A minibinder against a Tenacibaculum LytTR family regulator

The starting design is an 82-residue minibinder that lays its second and third helices against a LytTR family transcriptional regulator from Tenacibaculum. All structures and outcomes here are computed from predicted interfaces, not measured.

Target: MEVSIDKNEITITNTRRSYYELNLGYKIIELNFGQLLSFRKKILTHSSNSNIEYLLHHDNFVLVFAADNKHLLYLDVPQLLRLRKVLLSVFEHTTVV

Starting design: GFKEFERKYNESVAAFEKIVRDRNENSLDEVIRARLKLVYLAWDLLDKPNYTEADRKLFAKMSDLNDDMTEEIRKLRREQAQ

In silico complex, binder last:
């Protein structure tokens, strides 16, 4: 198979009461509401402008624990930015205005 | 403090109950906005210094209310699709 652009589709779906499925493409993890909010905080911290600049000049990735440290995630800069966007919108909805 | 979070939670409950009671063409948008406000309140509670058992119990109530609001959003979307 040719080397291709890794186009990870990242989604967060409320699968059942109190539970959310985070699909990273290569991995799917389940988070409850509190775990989701805690994960959001971690991603927003790692994807700040200053942290992104640091990553681009060094290892270009971070390791992030999720779901009360049940999962260790390897996230590169594109994935961090995609996660930031998805997490900012998971409870936000464009109103009909 | 805890009392302020509890007051705001109670306001969220009252707001949601009013939206459900006073059903109209804007109900879907209103629940979505109310849920977002609740989510930010819940997020702020998780960041509260000196997090106590009372805070944990209040967070559980916020989580349950978010679930109720989410179900109402789904119900309203199903009705719009028919």
């Amino acid at each position: 198979m040719e080397v291709s652009i890794d186009k990870n589709e990242i989604t967060i779906t409320n699968t059942r009461r109190s539970y959310y499925e985070l699909n990273l493409g290569y991995k799917i993890i389940e988070l409850n509401f509190g775990q989701l909010l805690s994960f959001r905080k971690k991603i927003l911290t790692h994807s700040s402008n200053s942290n992104i600049e640091y990553l681009l000049h060094h290892d270009n990735f971070v390791l992030v624990f999720a779901a009360d440290n049940k999962h260790l995630l390897y996230l590169d800069v594109p994935q961090l930015l995609r996660l930031r966007k998805v997490l900012l919108s998971v409870f936000e909805h464009t109103t009909v205005v | 403090g805890f009392k302020e979070f509890e007051r705001k939670y109670n306001e969220s409950v009252a707001a949601f109950e009013k939206i459900v009671r006073d059903r109209n063409e804007n109900s879907l948008d209103e629940v979505i906005r109310a849920r977002l406000k609740l989510v930010y309140l819940a997020w702020d509670l998780l960041d509260k210094p000196n997090y106590t058992e009372a805070d944990r119990k209040l967070f559980a109530k916020m989580s349950d209310l978010n679930d109720d609001m989410t179900e109402e959003i789904r119900k309203l979307r199903r009705e719009q699709a028919q």

Helix 2 of the binder covers the target's hydrophobic Phe33, Leu37 and Phe91, and its Asp47 pairs with target Lys41. Helix 3 brings Phe59 to the same patch, then runs polar side chains past the target's Tyr20, Ser18, Arg17, Asn14 and His93. Each variant edits the incumbent, the best binder so far, and is compared with it.

1. Arg35→Ile changes a helix 2 residue that rests against target Phe91. According to the prediction, the edit makes the binder far worse at holding the target. No reliable pose emerges, so I can only suggest that a short, branched side chain lacks the reach of arginine.

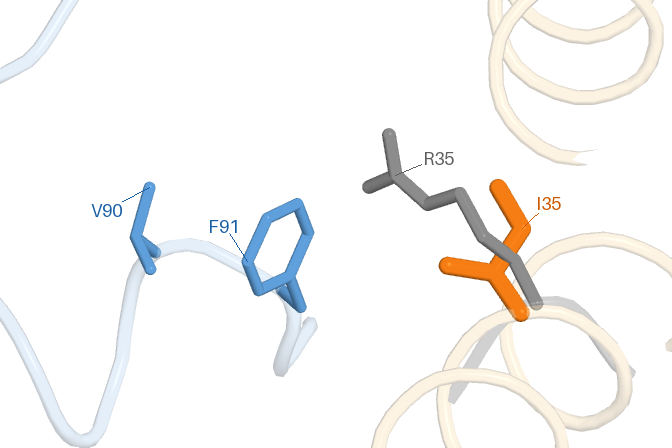
Arg35→Ile overlaid on the earlier pose, with the old side chain gray, the new one orange, and target Val90 and Phe91 blue. Throughout, dashed lines are the polar contacts of just the one model drawn; the text goes by what most predictions agree on, which may be fewer bonds.

2. Leu36→Tyr, Leu46→Phe and Arg77→Gly come together. On the target, Leu36 touches Phe91 and Glu92, Leu46 touches Leu37, and Arg77 hydrogen-bonds to His93. The set lowers predicted affinity. The binder's placement is uncertain, and I cannot separate possible crowding by the rings from the loss of the arginine.

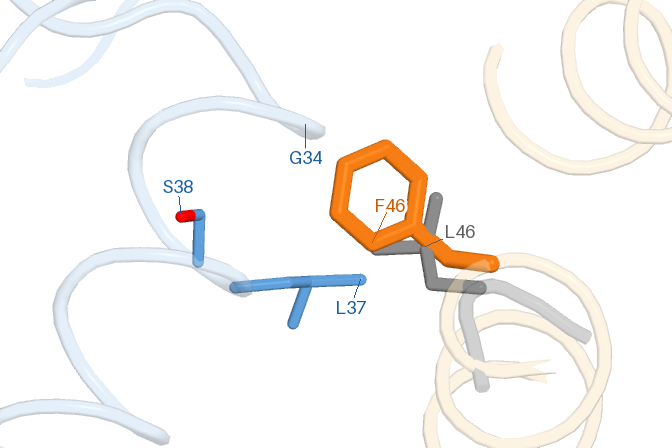
Leu46→Phe beside target Gly34, Leu37 and Ser38.

3. Val39→Ala, Leu46→Lys and Asp64→Tyr span both helices. Val39 sits on target Phe33 and Phe91, Leu46 meets target Leu37, and Asp64 has a backbone hydrogen bond with target Arg17. Taken together, the edits appear to strongly disfavor binding in the model. There is no dependable pose to inspect; a charge against leucine may be costly, but any of the three could contribute.

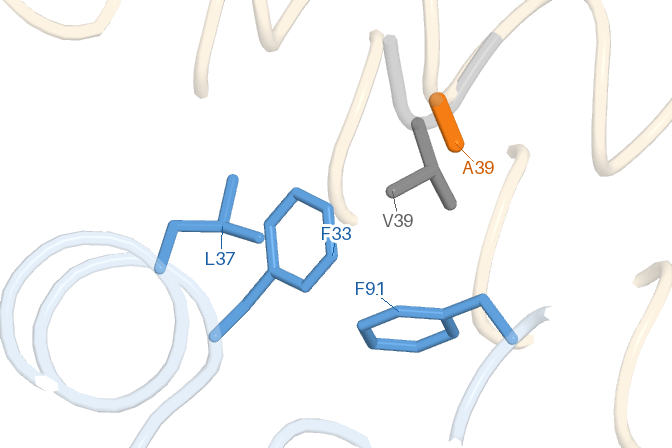
Val39→Ala overlaid on the earlier pose, with target Phe33, Leu37 and Phe91.

4. Ile32→Ser, Val39→Trp and Asp68→Glu alter, respectively, packing against target His93, packing against target Phe33 and Phe91, and a salt bridge to target Arg17. The binder is predicted to hold much less well. It cannot be placed with confidence. Tryptophan may be too large for the valine's space, though this variant does not isolate it.

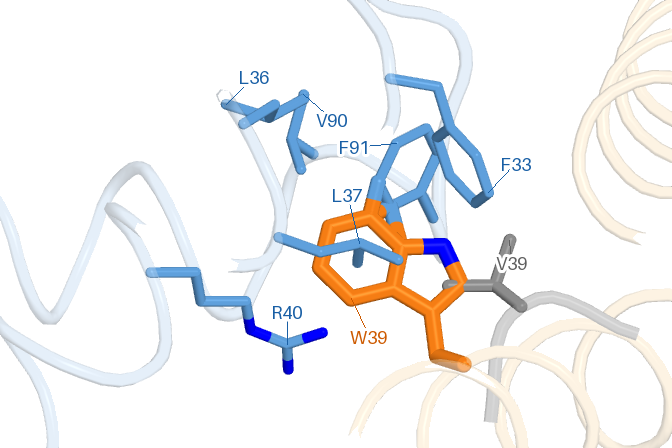
Val39→Trp among target Phe33, Leu36, Leu37, Arg40, Val90 and Phe91.

5. Asp29→His, Asp67→Pro and Arg74→Val are next. Asp29 has no consistent partner, Asp67 bonds to target Arg17 and Ser18, and Arg74 hydrogen-bonds to target Asn14. Computed affinity falls sharply, and no clear pose remains. Proline within helix 3 is a natural suspect, since it lacks the amide hydrogen a helix needs, but the other edits may share the blame.

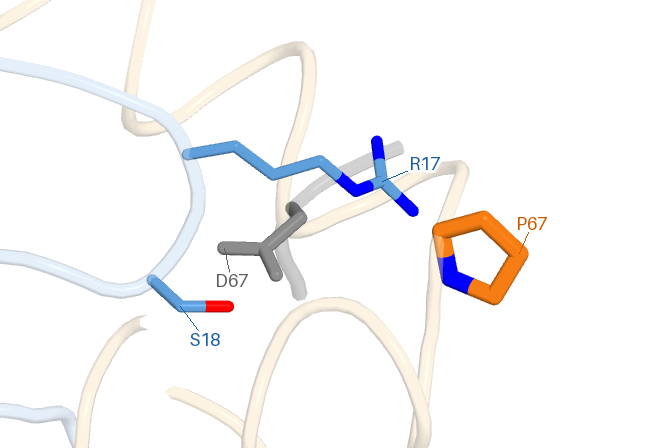
Asp67→Pro overlaid on the earlier pose, with target Arg17 and Ser18.

6. Asn66→Leu replaces a helix 3 side chain that hydrogen-bonds to target Tyr20 and leans on target Phe33. Taken on its own, the edit appears to heavily disfavor modelled binding. The pose is unresolved, but leucine is similar in size and cannot make that bond, which suggests that the amide matters.

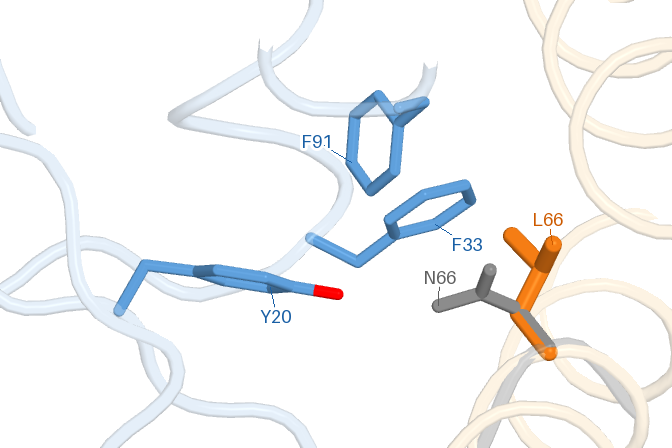
Asn66→Leu overlaid on the earlier pose, with target Tyr20, Phe33 and Phe91.

7. Asp68→Trp puts a large ring where helix 3 forms a salt bridge with target Arg17. The prediction makes this binder far worse at holding the target, so the starting design is still the incumbent. Without a trustworthy pose, lost charge is my likeliest explanation, perhaps compounded by bulk.

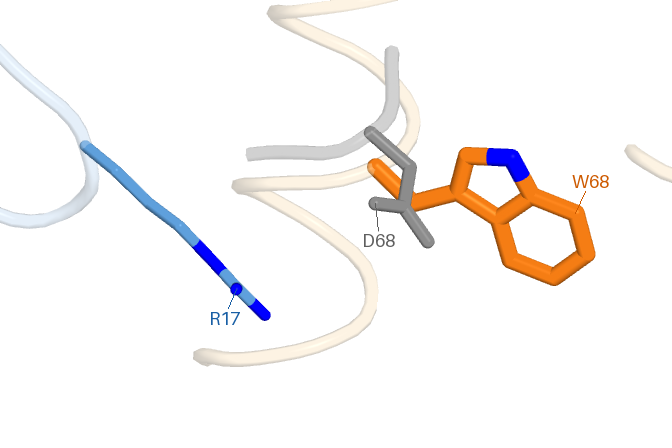
Asp68→Trp beside target Arg17.

8. Asp67→Gly removes a helix 3 side chain that forms a salt bridge with target Arg17 and hydrogen bonds with target Ser18. The edit raises predicted affinity and is carried forward. Binder Gly67 and Ser63 now both make backbone hydrogen bonds with Ser18. Binder Arg35 gains a hydrogen bond to target Asn14 as Arg74 loses one, and Asp47 settles against target Lys41. I infer that the helix fits the target's loop better with no side chain in between.

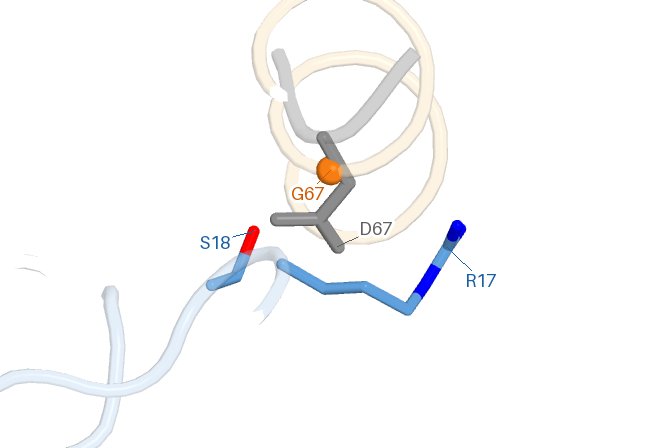
Asp67→Gly beside target Arg17 and Ser18.

9. Val39→Ala, now alone, trims the helix 2 residue lying on target Phe33 and Phe91. In the model it appears to disfavor binding, and the incumbent stands. Alanine keeps only Phe91; binder Leu36 picks up target Glu92, while Arg35 loses target Asn14. In this setting, valine's two extra methyl groups probably help cover the aromatic patch.

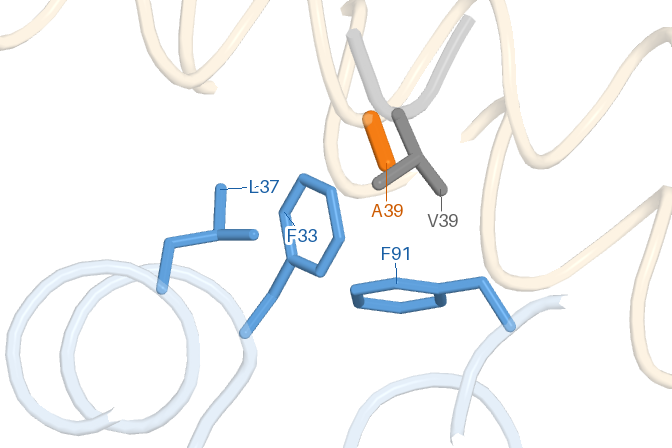
Val39→Ala with target Phe33, Leu37 and Phe91.

10. Arg77→Glu reverses a charge late in helix 3, where the incumbent's arginine only grazes target His93 and Thr94. According to the prediction, the binder holds the target better, and this becomes the incumbent. Glu77 lies against His93 and hydrogen-bonds to it, although binder Glu71 loses its bond to the backbone of target Arg17. A carboxylate is plausibly the better partner for a histidine ring that can donate a hydrogen bond.

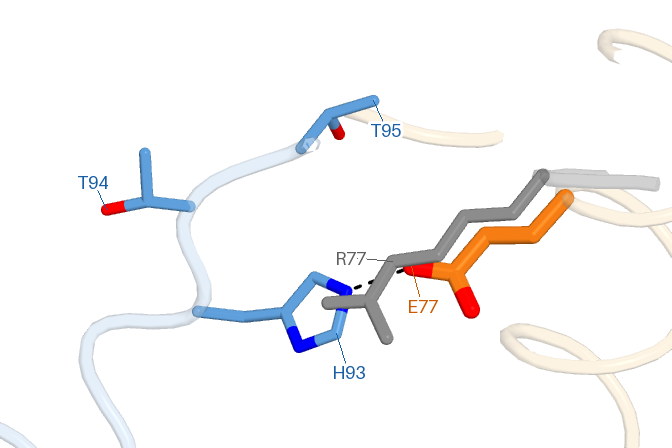
Arg77→Glu beside target His93, Thr94 and Thr95.

11. Gly67→Asp puts the original residue back where glycine has a backbone hydrogen bond with target Ser18. This lowers computed affinity, so glycine stays. Aspartate recovers its bonds to target Arg17 and Ser18, but binder Ser63 and Asn66 lose theirs to Ser18, and a bond to target Asn14 passes from Arg35 back to Arg74. A well-connected side chain can apparently cost its neighbors more than it contributes.

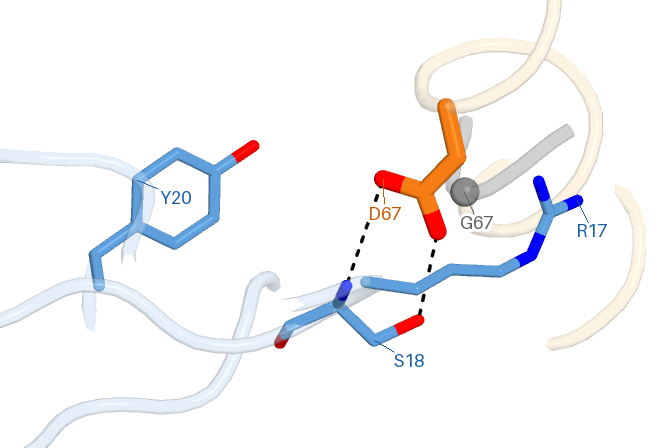
Gly67→Asp with target Arg17, Ser18 and Tyr20.

12. Asp68→Gln substitutes a neutral amide for the acid paired with target Arg17. By itself, the edit appears to strongly disfavor predicted binding. Glutamine scarcely reaches Arg17, binder Asp64 loses its backbone hydrogen bond with that residue, and binder Arg35 lets go of target Asn14. Together with the tryptophan result, this points to the salt bridge as an anchor.

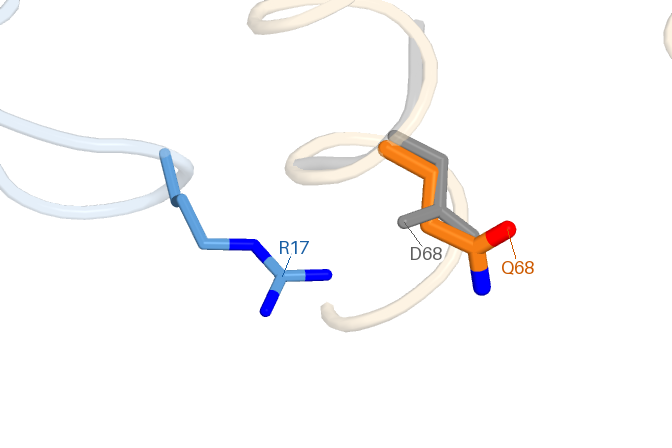
Asp68→Gln beside target Arg17.

13. Glu71→Asp shortens another helix 3 acid, which lies along target Arg17 and forms a salt bridge with it. The binder is predicted to hold about as well as before, and the incumbent keeps glutamate. Aspartate gives up the packing but retains the bridge, so side-chain length seems to matter little here.

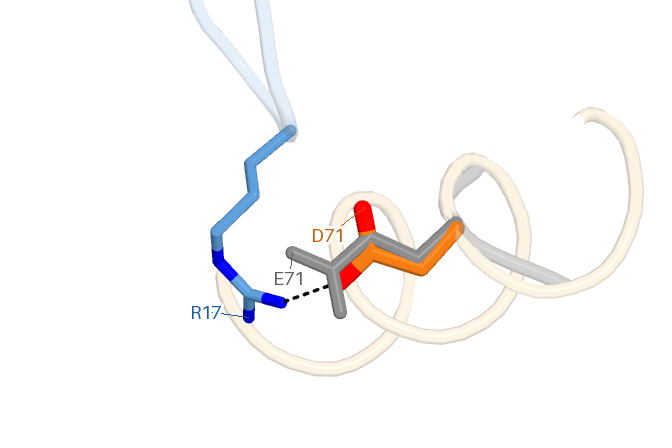
Glu71→Asp beside target Arg17.

14. Val39→Ala, Tyr40→Gln and Trp43→Asp all fall in helix 2. On the target, Val39 touches Phe33 and Phe91, Tyr40 brushes Arg40, and Trp43 lies across Arg40, Lys41 and Leu44. Predicted affinity rises greatly, and all three edits are carried forward. Asp43 forms a salt bridge with target Lys41, Ala39 keeps target Phe91, and Gln40 has no lasting contact. Binder Arg35 and Glu71 gain hydrogen bonds to the target backbone at Phe91 and Arg17, respectively, and Leu36 meets target Glu92. An acid facing a basic patch is an attractive explanation, but no variant isolates it. Since Ala39 was unfavorable alone, it is either outweighed here or better suited to its smaller neighbors.

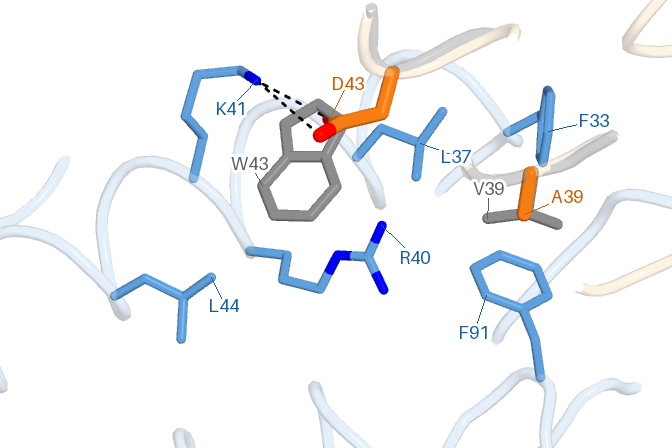
Trp43→Asp and Val39→Ala with target Phe33, Leu37, Arg40, Lys41, Leu44 and Phe91.

15. Gly67→Trp adds a large side chain at the backbone contact with target Ser18. Taken alone, it appears to strongly disfavor binding in the model. The ring touches target Asn14, Arg16 and Arg17, and some new contacts form elsewhere, but the backbone bonds from binder positions 63 and 67 to Ser18 disappear. Binder Ile32 and Asp47 also stop packing against target His93 and Lys41, as though the ring wedges the binder out of position.

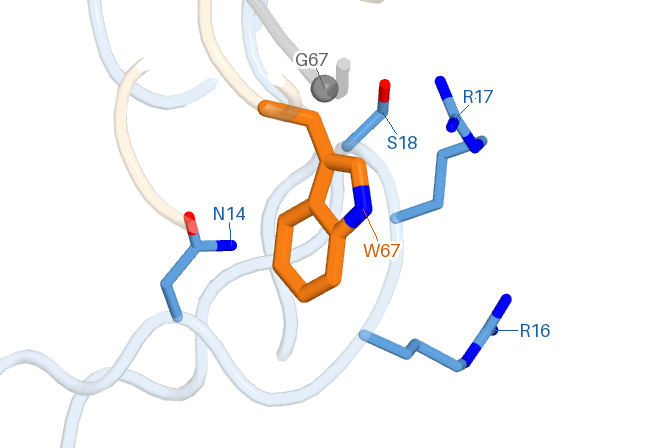
Gly67→Trp among target Asn14, Arg16, Arg17 and Ser18.

16. Asp43→Leu, Leu46→Val and Glu77→Gln change the partners of target Lys41, Leu37 and His93, respectively. The prediction has the binder holding far less well, and the incumbent stands. Leu43 trades the salt bridge for contact with target Leu37, Val46 finds no steady partner, and Gln77 only skims target Thr94 and Val96. Binder Asp47 also loses its packing against Lys41. Lost charge and shorter reach could both contribute.

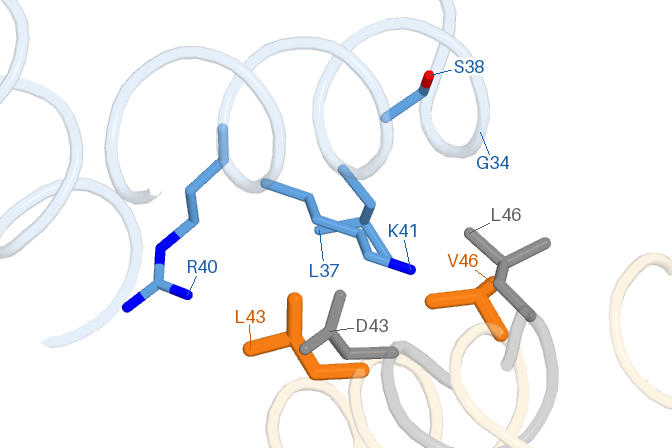
Asp43→Leu and Leu46→Val with target Gly34, Leu37, Ser38, Arg40 and Lys41.

The best design is variant 14, which carries Val39→Ala, Tyr40→Gln, Trp43→Asp, Asp67→Gly and Arg77→Glu. Its interface is confidently modelled, and it is predicted to bind far better than the starting design.

Final design: GFKEFERKYNESVAAFEKIVRDRNENSLDEVIRARLKLAQLADDLLDKPNYTEADRKLFAKMSDLNGDMTEEIRKLEREQAQ

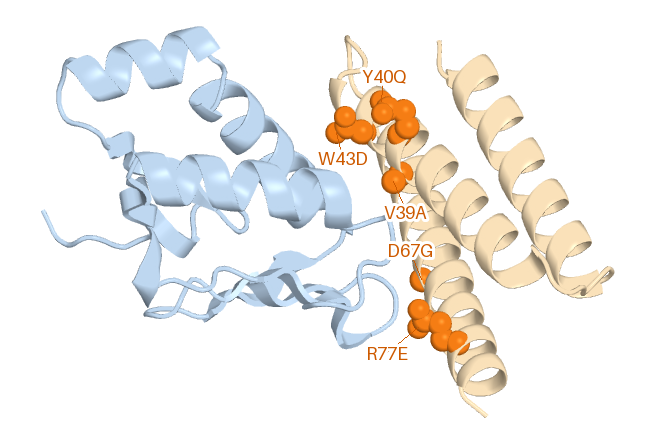
The final complex, with the target pale blue, the binder pale orange, and side chains that differ from the start as orange spheres.

For this target, the predictions favor a hydrophobic center flanked by acids. Binder Leu36, Ala39, Ala42, Leu46 and Phe59 cover the target's Phe33, Leu37 and Phe91. At the rim, the binder's long Arg35 reaches target Phe91, and its polar Asn66 bonds to target Ser18 and Tyr20. Acids at binder positions 64, 68 and 71 surround target Arg17, with the clearest evidence for Asp68 and either acid serving at 71. Asp43 and Asp47 meet target Lys41, though neither was tested alone, and Glu77 suits target His93. Position 67 does best with glycine, apparently because the backbone can then engage target Ser18.

The predictions argue against bulk at 67, a neutral residue at 68, and aliphatic replacements for Arg35 or Asn66. They also favor judging an edit by the whole interface: Asp67 makes more contacts than glycine yet fares worse, and alanine at 39 is accepted only alongside the edits at 40 and 43.